# Designing a minibinder against a helical face of MgrA

The site on the HTH-type transcriptional regulator MgrA posed a problem of mixed chemistry. Its helices presented leucine, valine, proline and small alanines among charged and amide side chains, so a binder had to cover nonpolar surface while leaving polar groups either solvated or paired. Every structure and binding outcome below was computed, not measured.

Target sequence: MLGAPIVGYTADVPSPTRDPLALEEQVCFALAVASRSVVAAYKPVLEPLGLTHPQYLVMLALWQHGEVGIKDLSELLHLDPGTLSPLVKRLEHLGLLERVRPSHDQRTLQITLTPAGRSLKRKALQVPAAMLNKFGMTVEDLQRTNALLHDIIEAAQTAANP

Starting 88-residue minibinder: SLRPPDEISDADLEQFAALGWYPGFDIPDVLRRNPDLLAEYRRLLRALLAGRGRDEAADFFRRHFGMSEEQADMFVDFLLIFYRIRFS

This is the structural model for those sequences.
């Protein structure tokens, strides 16, 4: 601590930003905390809808795409079938969607909204409205952040499945 | 309750964002590039917050942003909810 840092040499670290292992510099930590924090912020906003955050994501996909096959939904949400199946079953129990095997192809399972599931979409407008007010981010910041996150997801998935 | 519409600044009226549920609609950017549309948007939103002109506002979004009737109706509801939260 008594001397100036030697260029190209590290002996001790009183400096706040020169440790490559400093926790606050780790992108993996930032992503984990951001995910937990954002999901926690959604919880009170989703409670009046009777939805958990993963159930809300399933409903978002159905409101956007209408009828969707289970495999396509798994790909859209980046969820394996073992995680997705209980979510779909719970939403069916809540009366918001139904699982259907089309008469022309009994090997496929299609998921479609009930009238109650369709009606819930208008109440769900509360969610993006509340979150925009809570976070105070501009549309430009949200678009830039979303684009960066999509790049990270693609890179991580490519690395895991070469 | 909501603030009186005349007390809401132009900057306040321009506060909104769409989160993925309006794919293909770049509303803030289009309004920012088009001063005449932005002026009409502010007028329509001020009327909406005063409880008037819902059909005219929905028509504006259909004509200038390519929204379907349902999409425009939903977006008007979103704007009202957003500003109710913001000014409550």
């Amino acid at each position: 601590m008594l001397g100036a840092p030697i260029v190209g040499y590290t002996a001790d670290v009183p400096s706040p930003t020169r440790d490559p292992l400093a926790l606050e510099e780790q992108v993996c930590f930032a992503l984990a905390v951001a995910s937990r924090s954002v999901v926690a912020a959604y919880k009170p906003v989703l409670e009046p809808l009777g939805l958990t955050h993963p159930q809300y994501l399933v409903m978002l996909a159905l409101w956007q795409h209408g009828e969707v096959g289970i495999k396509d939904l798994s790909e859209l949400l980046h969820l394996d079938p073992g995680t997705l199946s209980p979510l779909v079953k719970r939403l069916e129990h809540l009366g918001l969607l139904e699982r259907v095997r089309p008469s022309h192809d009994q090997r496929t399972l299609q998921i479609t909204l009930t009238p109650a599931g369709r009606s819930l979409k208008r109440k769900a407008l509360q969610v993006p409205a509340a979150m925009l007010n809570k976070f105070g981010m501009t549309v430009e910041d949200l678009q830039r952040t979303n684009a960066l996150l999509h790049d990270i997801i693609e890179a991580a998935q490519t690395a895991a499945n070469p | 309750s909501l603030r009186p519409p005349d007390e809401i600044s132009d900057a306040d009226l321009e506060q909104f964002a769409a989160l993925g549920w309006y794919p293909g609609f770049d509303i803030p950017d289009v309004l920012r590039r088009n001063p005449d549309l932005l002026a009409e948007y502010r007028r329509l939103l001020r009327a909406l917050l005063a409880g008037r002109g819902r059909d005219e506002a929905a028509d504006f979004f259909r004509r200038h942003f390519g929204m379907s009737e349902e999409q425009a109706d939903m977006f008007v509801d979103f704007l009202l909810i957003f500003y109710r939260i913001r000014f409550s």

Each variant was made from the best design up to that point, called the parent sequence, and compared with it. All edits and numbered helices refer to the binder.

## Helix 1, helix 2 and the face of helix 5

As a variant of the parent sequence, p.Leu19Val/p.Arg32Lys/p.Phe78Val was predicted to be a far weaker binder. In the parent, Leu19 of helix 1 rested on target Leu142, Arg32 of helix 2 paired with target Glu140, and Phe78 of helix 5 covered target Pro128 and Ala129. Both valines removed nonpolar bulk, but the variant could not be placed reliably, so its contacts were unknown.

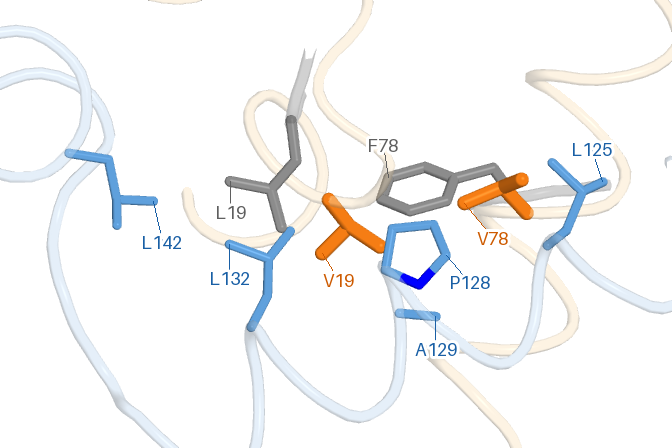
Edits p.Leu19Val/p.Phe78Val overlaid on the parent pose, with old side chains gray, new ones orange, and target Pro128, Ala129 and Leu142 among the residues in blue. Dashes in these pictures mark polar contacts in a single prediction; the text counts only contacts that most of the models share.

The effect of p.Arg86His was to reduce predicted target engagement. Arg86 in helix 5 had lain against target Asn133 and hydrogen-bonded to it. No dependable pose emerged with histidine, which may have been too short to reach that amide.

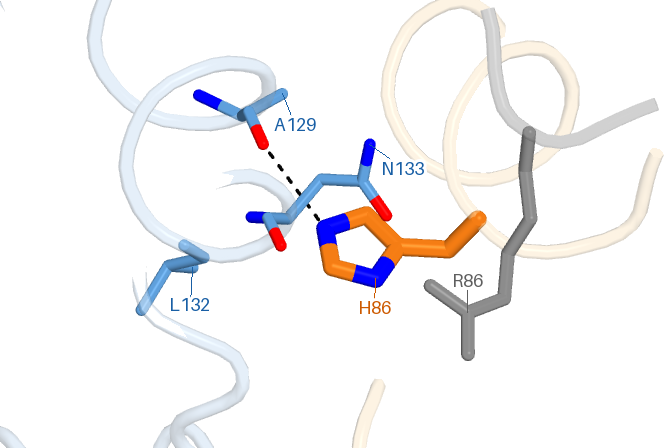
Edit p.Arg86His with target Ala129, Leu132 and Asn133.

With p.Trp21Asn/p.Asp77Trp/p.Ile85Ser in place, the binder was expected to bind far worse. Trp21 in helix 1 had covered target Leu125 and Pro128. In helix 5, Asp77 had formed a salt bridge with target Arg122, and Ile85 had met target Ala129, Ala130 and Asn133. Two hydrophobic side chains and a charge were replaced together, so their costs could not be separated.

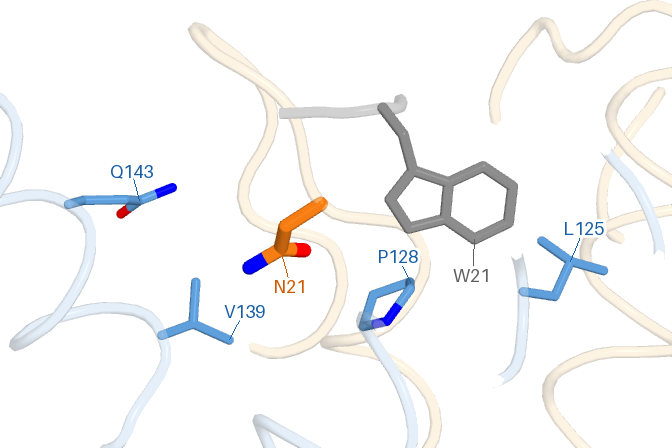
Edit p.Trp21Asn overlaid on the parent pose, with target Leu125, Pro128, Val139 and Gln143.

The p.Arg86Tyr variant was modelled as a far weaker binder than the parent sequence. Tyrosine can donate a hydrogen bond, yet it gave no settled arrangement against target Asn133. Since neither ring had substituted for arginine, reach and flexibility probably mattered here.

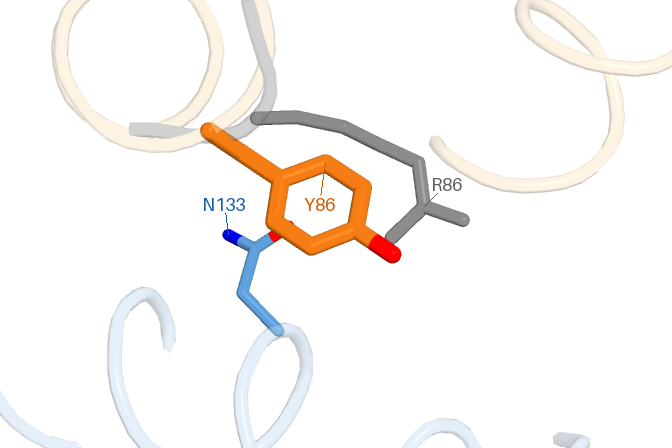
Edit p.Arg86Tyr overlaid on the parent pose, with target Asn133.

The edit p.Ile81Ser lowered computed engagement. Ile81, midway along the contact face of helix 5, had nestled against target Leu125, Gln126 and Ala129. A small polar serine would be expected to leave that surface poorly covered.

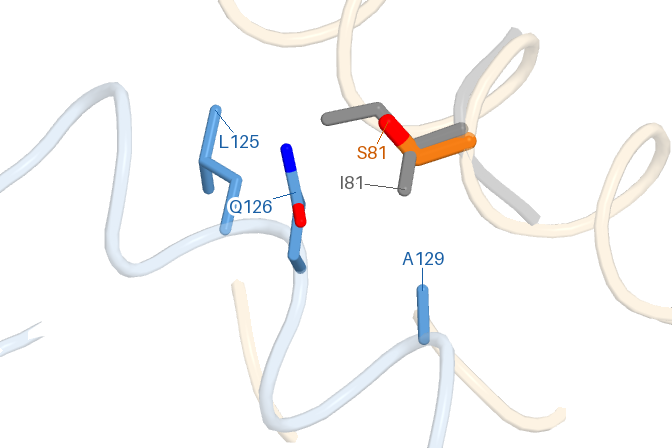
Edit p.Ile81Ser with target Leu125, Gln126 and Ala129.

With p.Ile85Val, predicted binding was worse. Valine kept the branched, nonpolar character of the side chain facing target Ala129, Ala130 and Asn133, but had one carbon fewer. Alanines project very little, so the binder may have needed the full length of isoleucine to meet them.

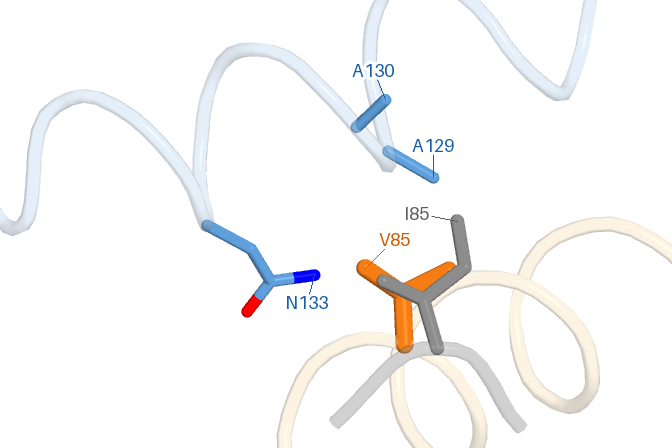
Edit p.Ile85Val with target Ala129, Ala130 and Asn133.

## Around target Arg122 and Pro128

As a variant of the parent sequence, p.Asp73Leu was a far weaker binder in the prediction. Asp73 in helix 5 had joined binder Asp77 in pairing with target Arg122. Leucine has a similar branched outline but no charge, which pointed to the lost salt bridge as the likely cause.

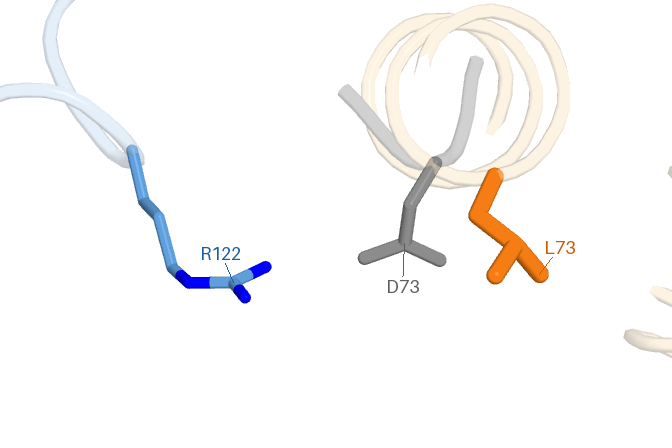
Edit p.Asp73Leu with target Arg122.

The combined effect of p.Phe16Ser/p.Arg54Met/p.Met74Leu was a large fall in modelled engagement. Phe16 in helix 1 had only grazed target Val139, while Met74 in helix 5 had stretched along target Lys121, Arg122 and Leu125. Replacing Arg54 in helix 4 removed a positive charge close to target Arg122. That could have eased repulsion, but no benefit was visible in this combination.

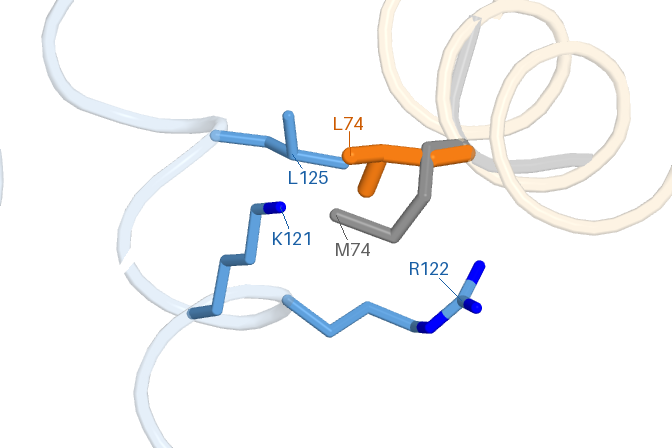
Edit p.Met74Leu overlaid on the parent pose, with target Lys121, Arg122 and Leu125.

With p.Phe78Val alone, the binder was predicted to bind far worse. This edit, earlier part of a triple variant, was therefore damaging by itself. The phenyl ring had offered a broad surface to target Pro128 and Ala129, which a short valine probably could not reproduce. Valine is also less favorable in a helix.

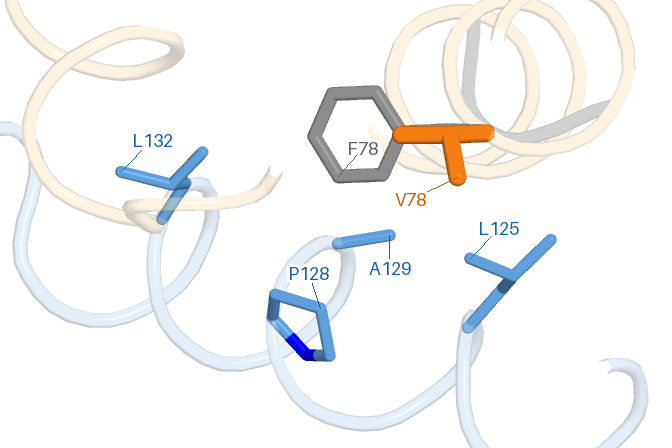
Edit p.Phe78Val overlaid on the parent pose, with target Leu125, Pro128, Ala129 and Leu132.

Together, p.Met74Tyr/p.Phe78Tyr/p.Arg86His sharply reduced computed engagement. The original side chains had spanned the helix 5 interface, from target Lys121 through Pro128 to Asn133. The histidine had already been unfavorable alone, and without a trustworthy pose the share of each tyrosine remained unclear.

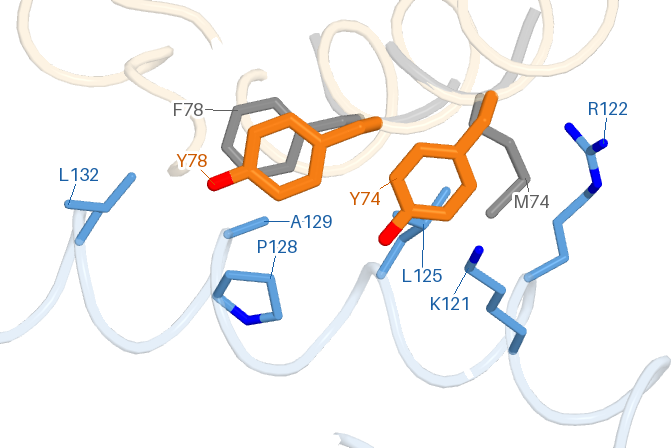
Edits p.Met74Tyr/p.Phe78Tyr overlaid on the parent pose, with target Lys121, Arg122, Leu125, Pro128 and Ala129.

Taken singly, p.Met74Tyr gave a much weaker predicted binder than the parent sequence. Flexible methionine had fitted beside target Leu125 and the long side chains of target Lys121 and Arg122. A rigid, bulky ring plausibly did not suit that space.

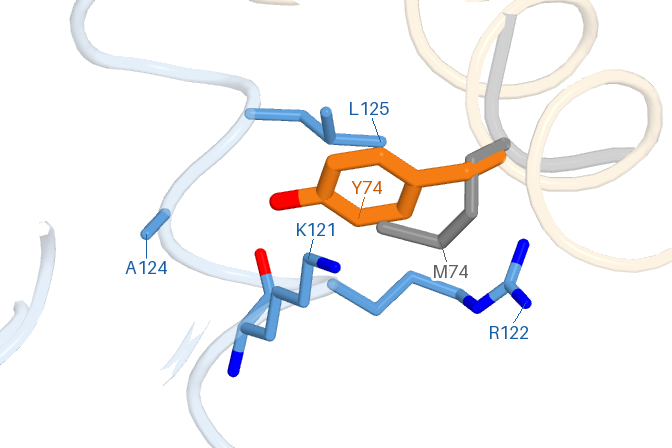
Edit p.Met74Tyr overlaid on the parent pose, with target Lys121, Arg122, Ala124 and Leu125.

The effect of p.Asp77Asn on predicted engagement was a large reduction. Asparagine kept the size of aspartate and could still hydrogen-bond, but could not form the salt bridge with target Arg122. So close a substitution suggested that the charge itself was needed.

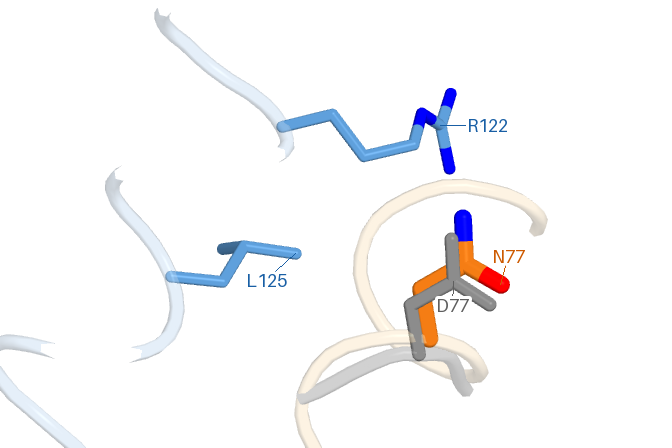
Edit p.Asp77Asn overlaid on the parent pose, with target Arg122 and Leu125.

## Helix 1 and the target's leucine patch

With p.Ala18Gln/p.Leu19Ser/p.Trp21His in place, binding was expected to be far worse. Ala18 had made no lasting contact, but Leu19 had met target Leu142, and Trp21 had met target Leu125 and Pro128. Making this stretch of helix 1 more polar probably spoiled its match to those nonpolar residues, although no edit was isolated.

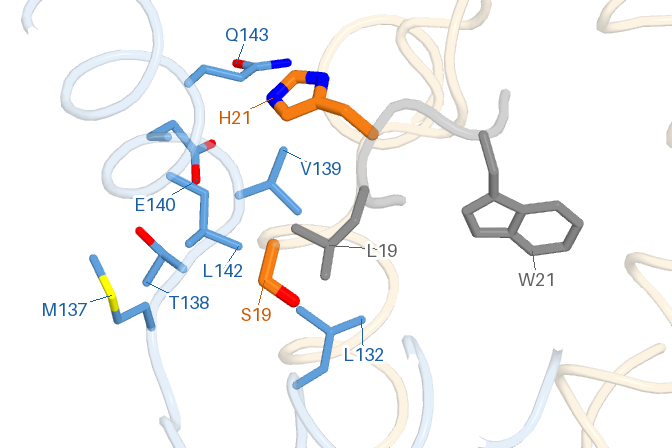
Edits p.Leu19Ser/p.Trp21His overlaid on the parent pose, with target Leu132, Val139, Leu142 and Gln143.

As a variant of the parent sequence, p.Ser1Gly/p.Tyr22Phe/p.Leu37Arg was predicted to be a far stronger binder, and all three edits were carried forward. Tyr22 in helix 1 had merely brushed target Leu125, whereas Phe22 settled against target Pro128 and Leu132. Binder positions 1, in the terminal loop, and 37, in helix 3, had no persistent target contact before or after.

The binder also shifted. Its Ala18 gained contact with target Val139 and its Trp21 with target Gln143. Meanwhile, binder Ile81 left target Ala129, and binder Phe82 lost both its packing and its backbone hydrogen bond with target Asn133. Removing the hydroxyl may have let the ring at position 22 enter a nonpolar environment, but that edit was never tested alone.

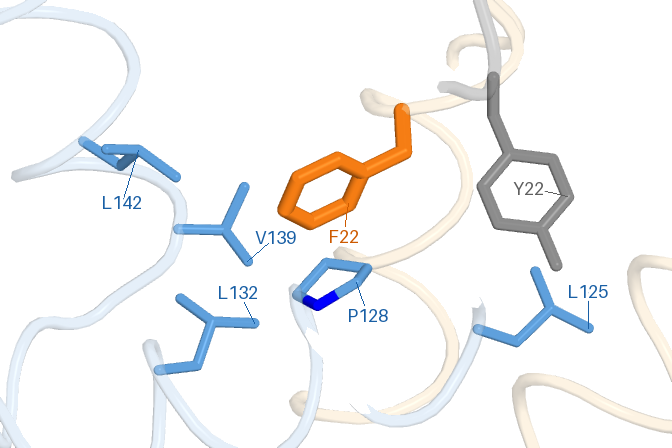
Edit p.Tyr22Phe with target Leu125, Pro128, Leu132, Val139 and Leu142.

The edit p.Pro23Phe improved modelled engagement relative to the new parent sequence and was also kept. Pro23 in helix 1 had no stable target contact, and Phe23 only skimmed target Leu125. So light a contact did not readily explain the gain, and replacing proline may instead have helped the local backbone.

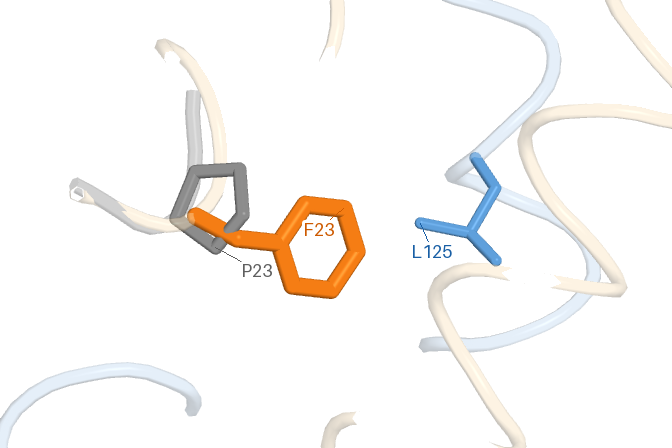
Edit p.Pro23Phe with target Leu125.

With p.Leu19Met/p.Phe23Arg/p.Phe78Tyr, the binder was predicted to bind far worse than the updated parent. Leu19 had lightly touched target Leu132 and Val139, Phe23 had lain at the edge of target Leu125, and Phe78 had covered target Leu125, Pro128 and Ala129. A charge and a hydroxyl near this nonpolar surface could each have been costly. Both variants containing Tyr78 had fared badly, but both carried other edits.

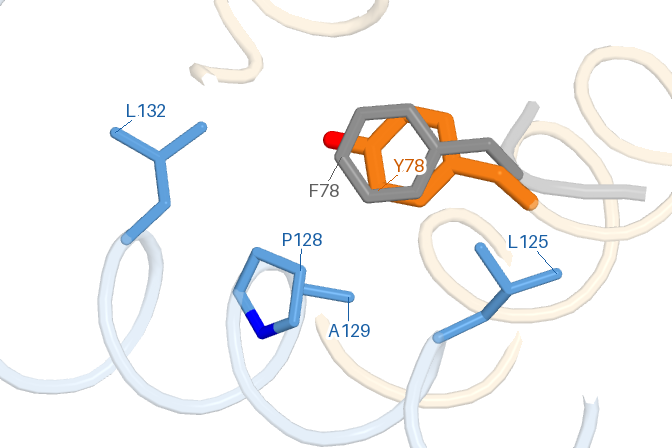
Edit p.Phe78Tyr with target Leu125, Pro128, Ala129 and Leu132.

The p.Phe22Asp/p.Ile81Leu/p.Arg86Gln variant was computed to be a far weaker binder. In the parent, Phe22 sat among target Pro128, Leu132 and Leu142, Ile81 met target Leu125 and Gln126, and Arg86 by then only just reached target Asn133. Burying a carboxylate in place of the phenyl ring was a likely penalty, though the pose was uncertain and the other edits may have contributed.

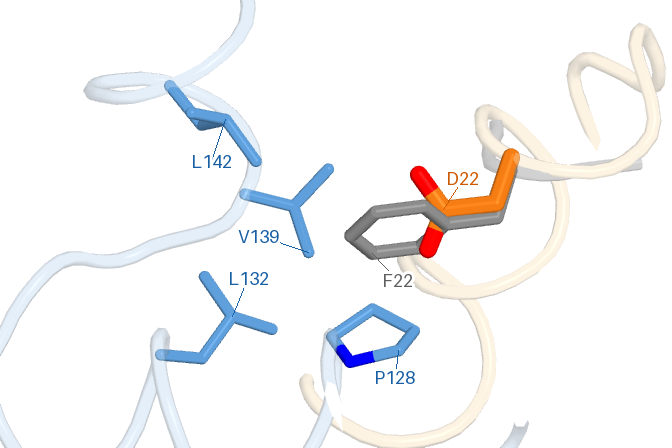
Edit p.Phe22Asp overlaid on the parent pose, with target Pro128, Leu132, Val139 and Leu142.

## The whole interface

The best design was p.Ser1Gly/p.Tyr22Phe/p.Pro23Phe/p.Leu37Arg. It had a confidently modelled interface and was predicted to bind far better than the starting design.

Final sequence: GLRPPDEISDADLEQFAALGWFFGFDIPDVLRRNPDRLAEYRRLLRALLAGRGRDEAADFFRRHFGMSEEQADMFVDFLLIFYRIRFS

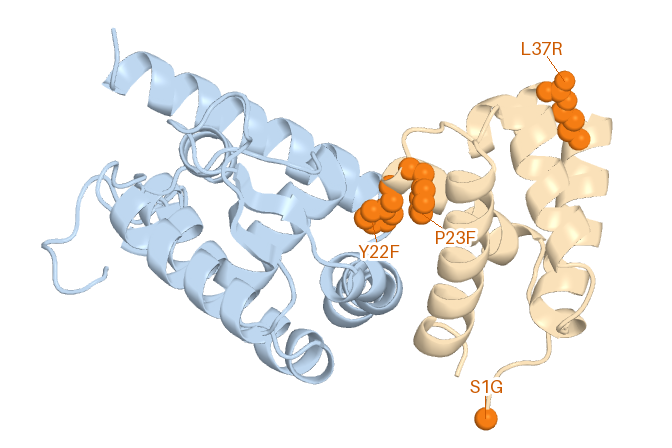
The final complex, with MgrA pale blue, the binder pale orange and side chains that differ from the start shown as orange spheres.

The predictions favored a hydrophobic face built from two binder helices, with acidic Asp73 and Asp77 at one edge to pair with target Arg122. On helix 5, they favored flexible Met74 beside target Lys121 and Leu125, aromatic Phe78 over target Leu125, Pro128 and Ala129, and full-sized isoleucines at positions 81 and 85. Binder Phe82, never edited, also lay against target Ala129. On helix 1, the best design placed Phe22 among target Pro128, Leu132 and Leu142, Trp21 against target Val139, Leu142 and Gln143, and Ala18 on target Val139, with phenylalanine preferred to proline at position 23.

Single edits argued against neutralizing either aspartate, shrinking binder positions 78, 81 or 85, putting tyrosine at 74, or replacing Arg86 with a ring, at least in the starting pose. Combined edits suggested, less directly, keeping polar and charged groups out of the nonpolar contact face.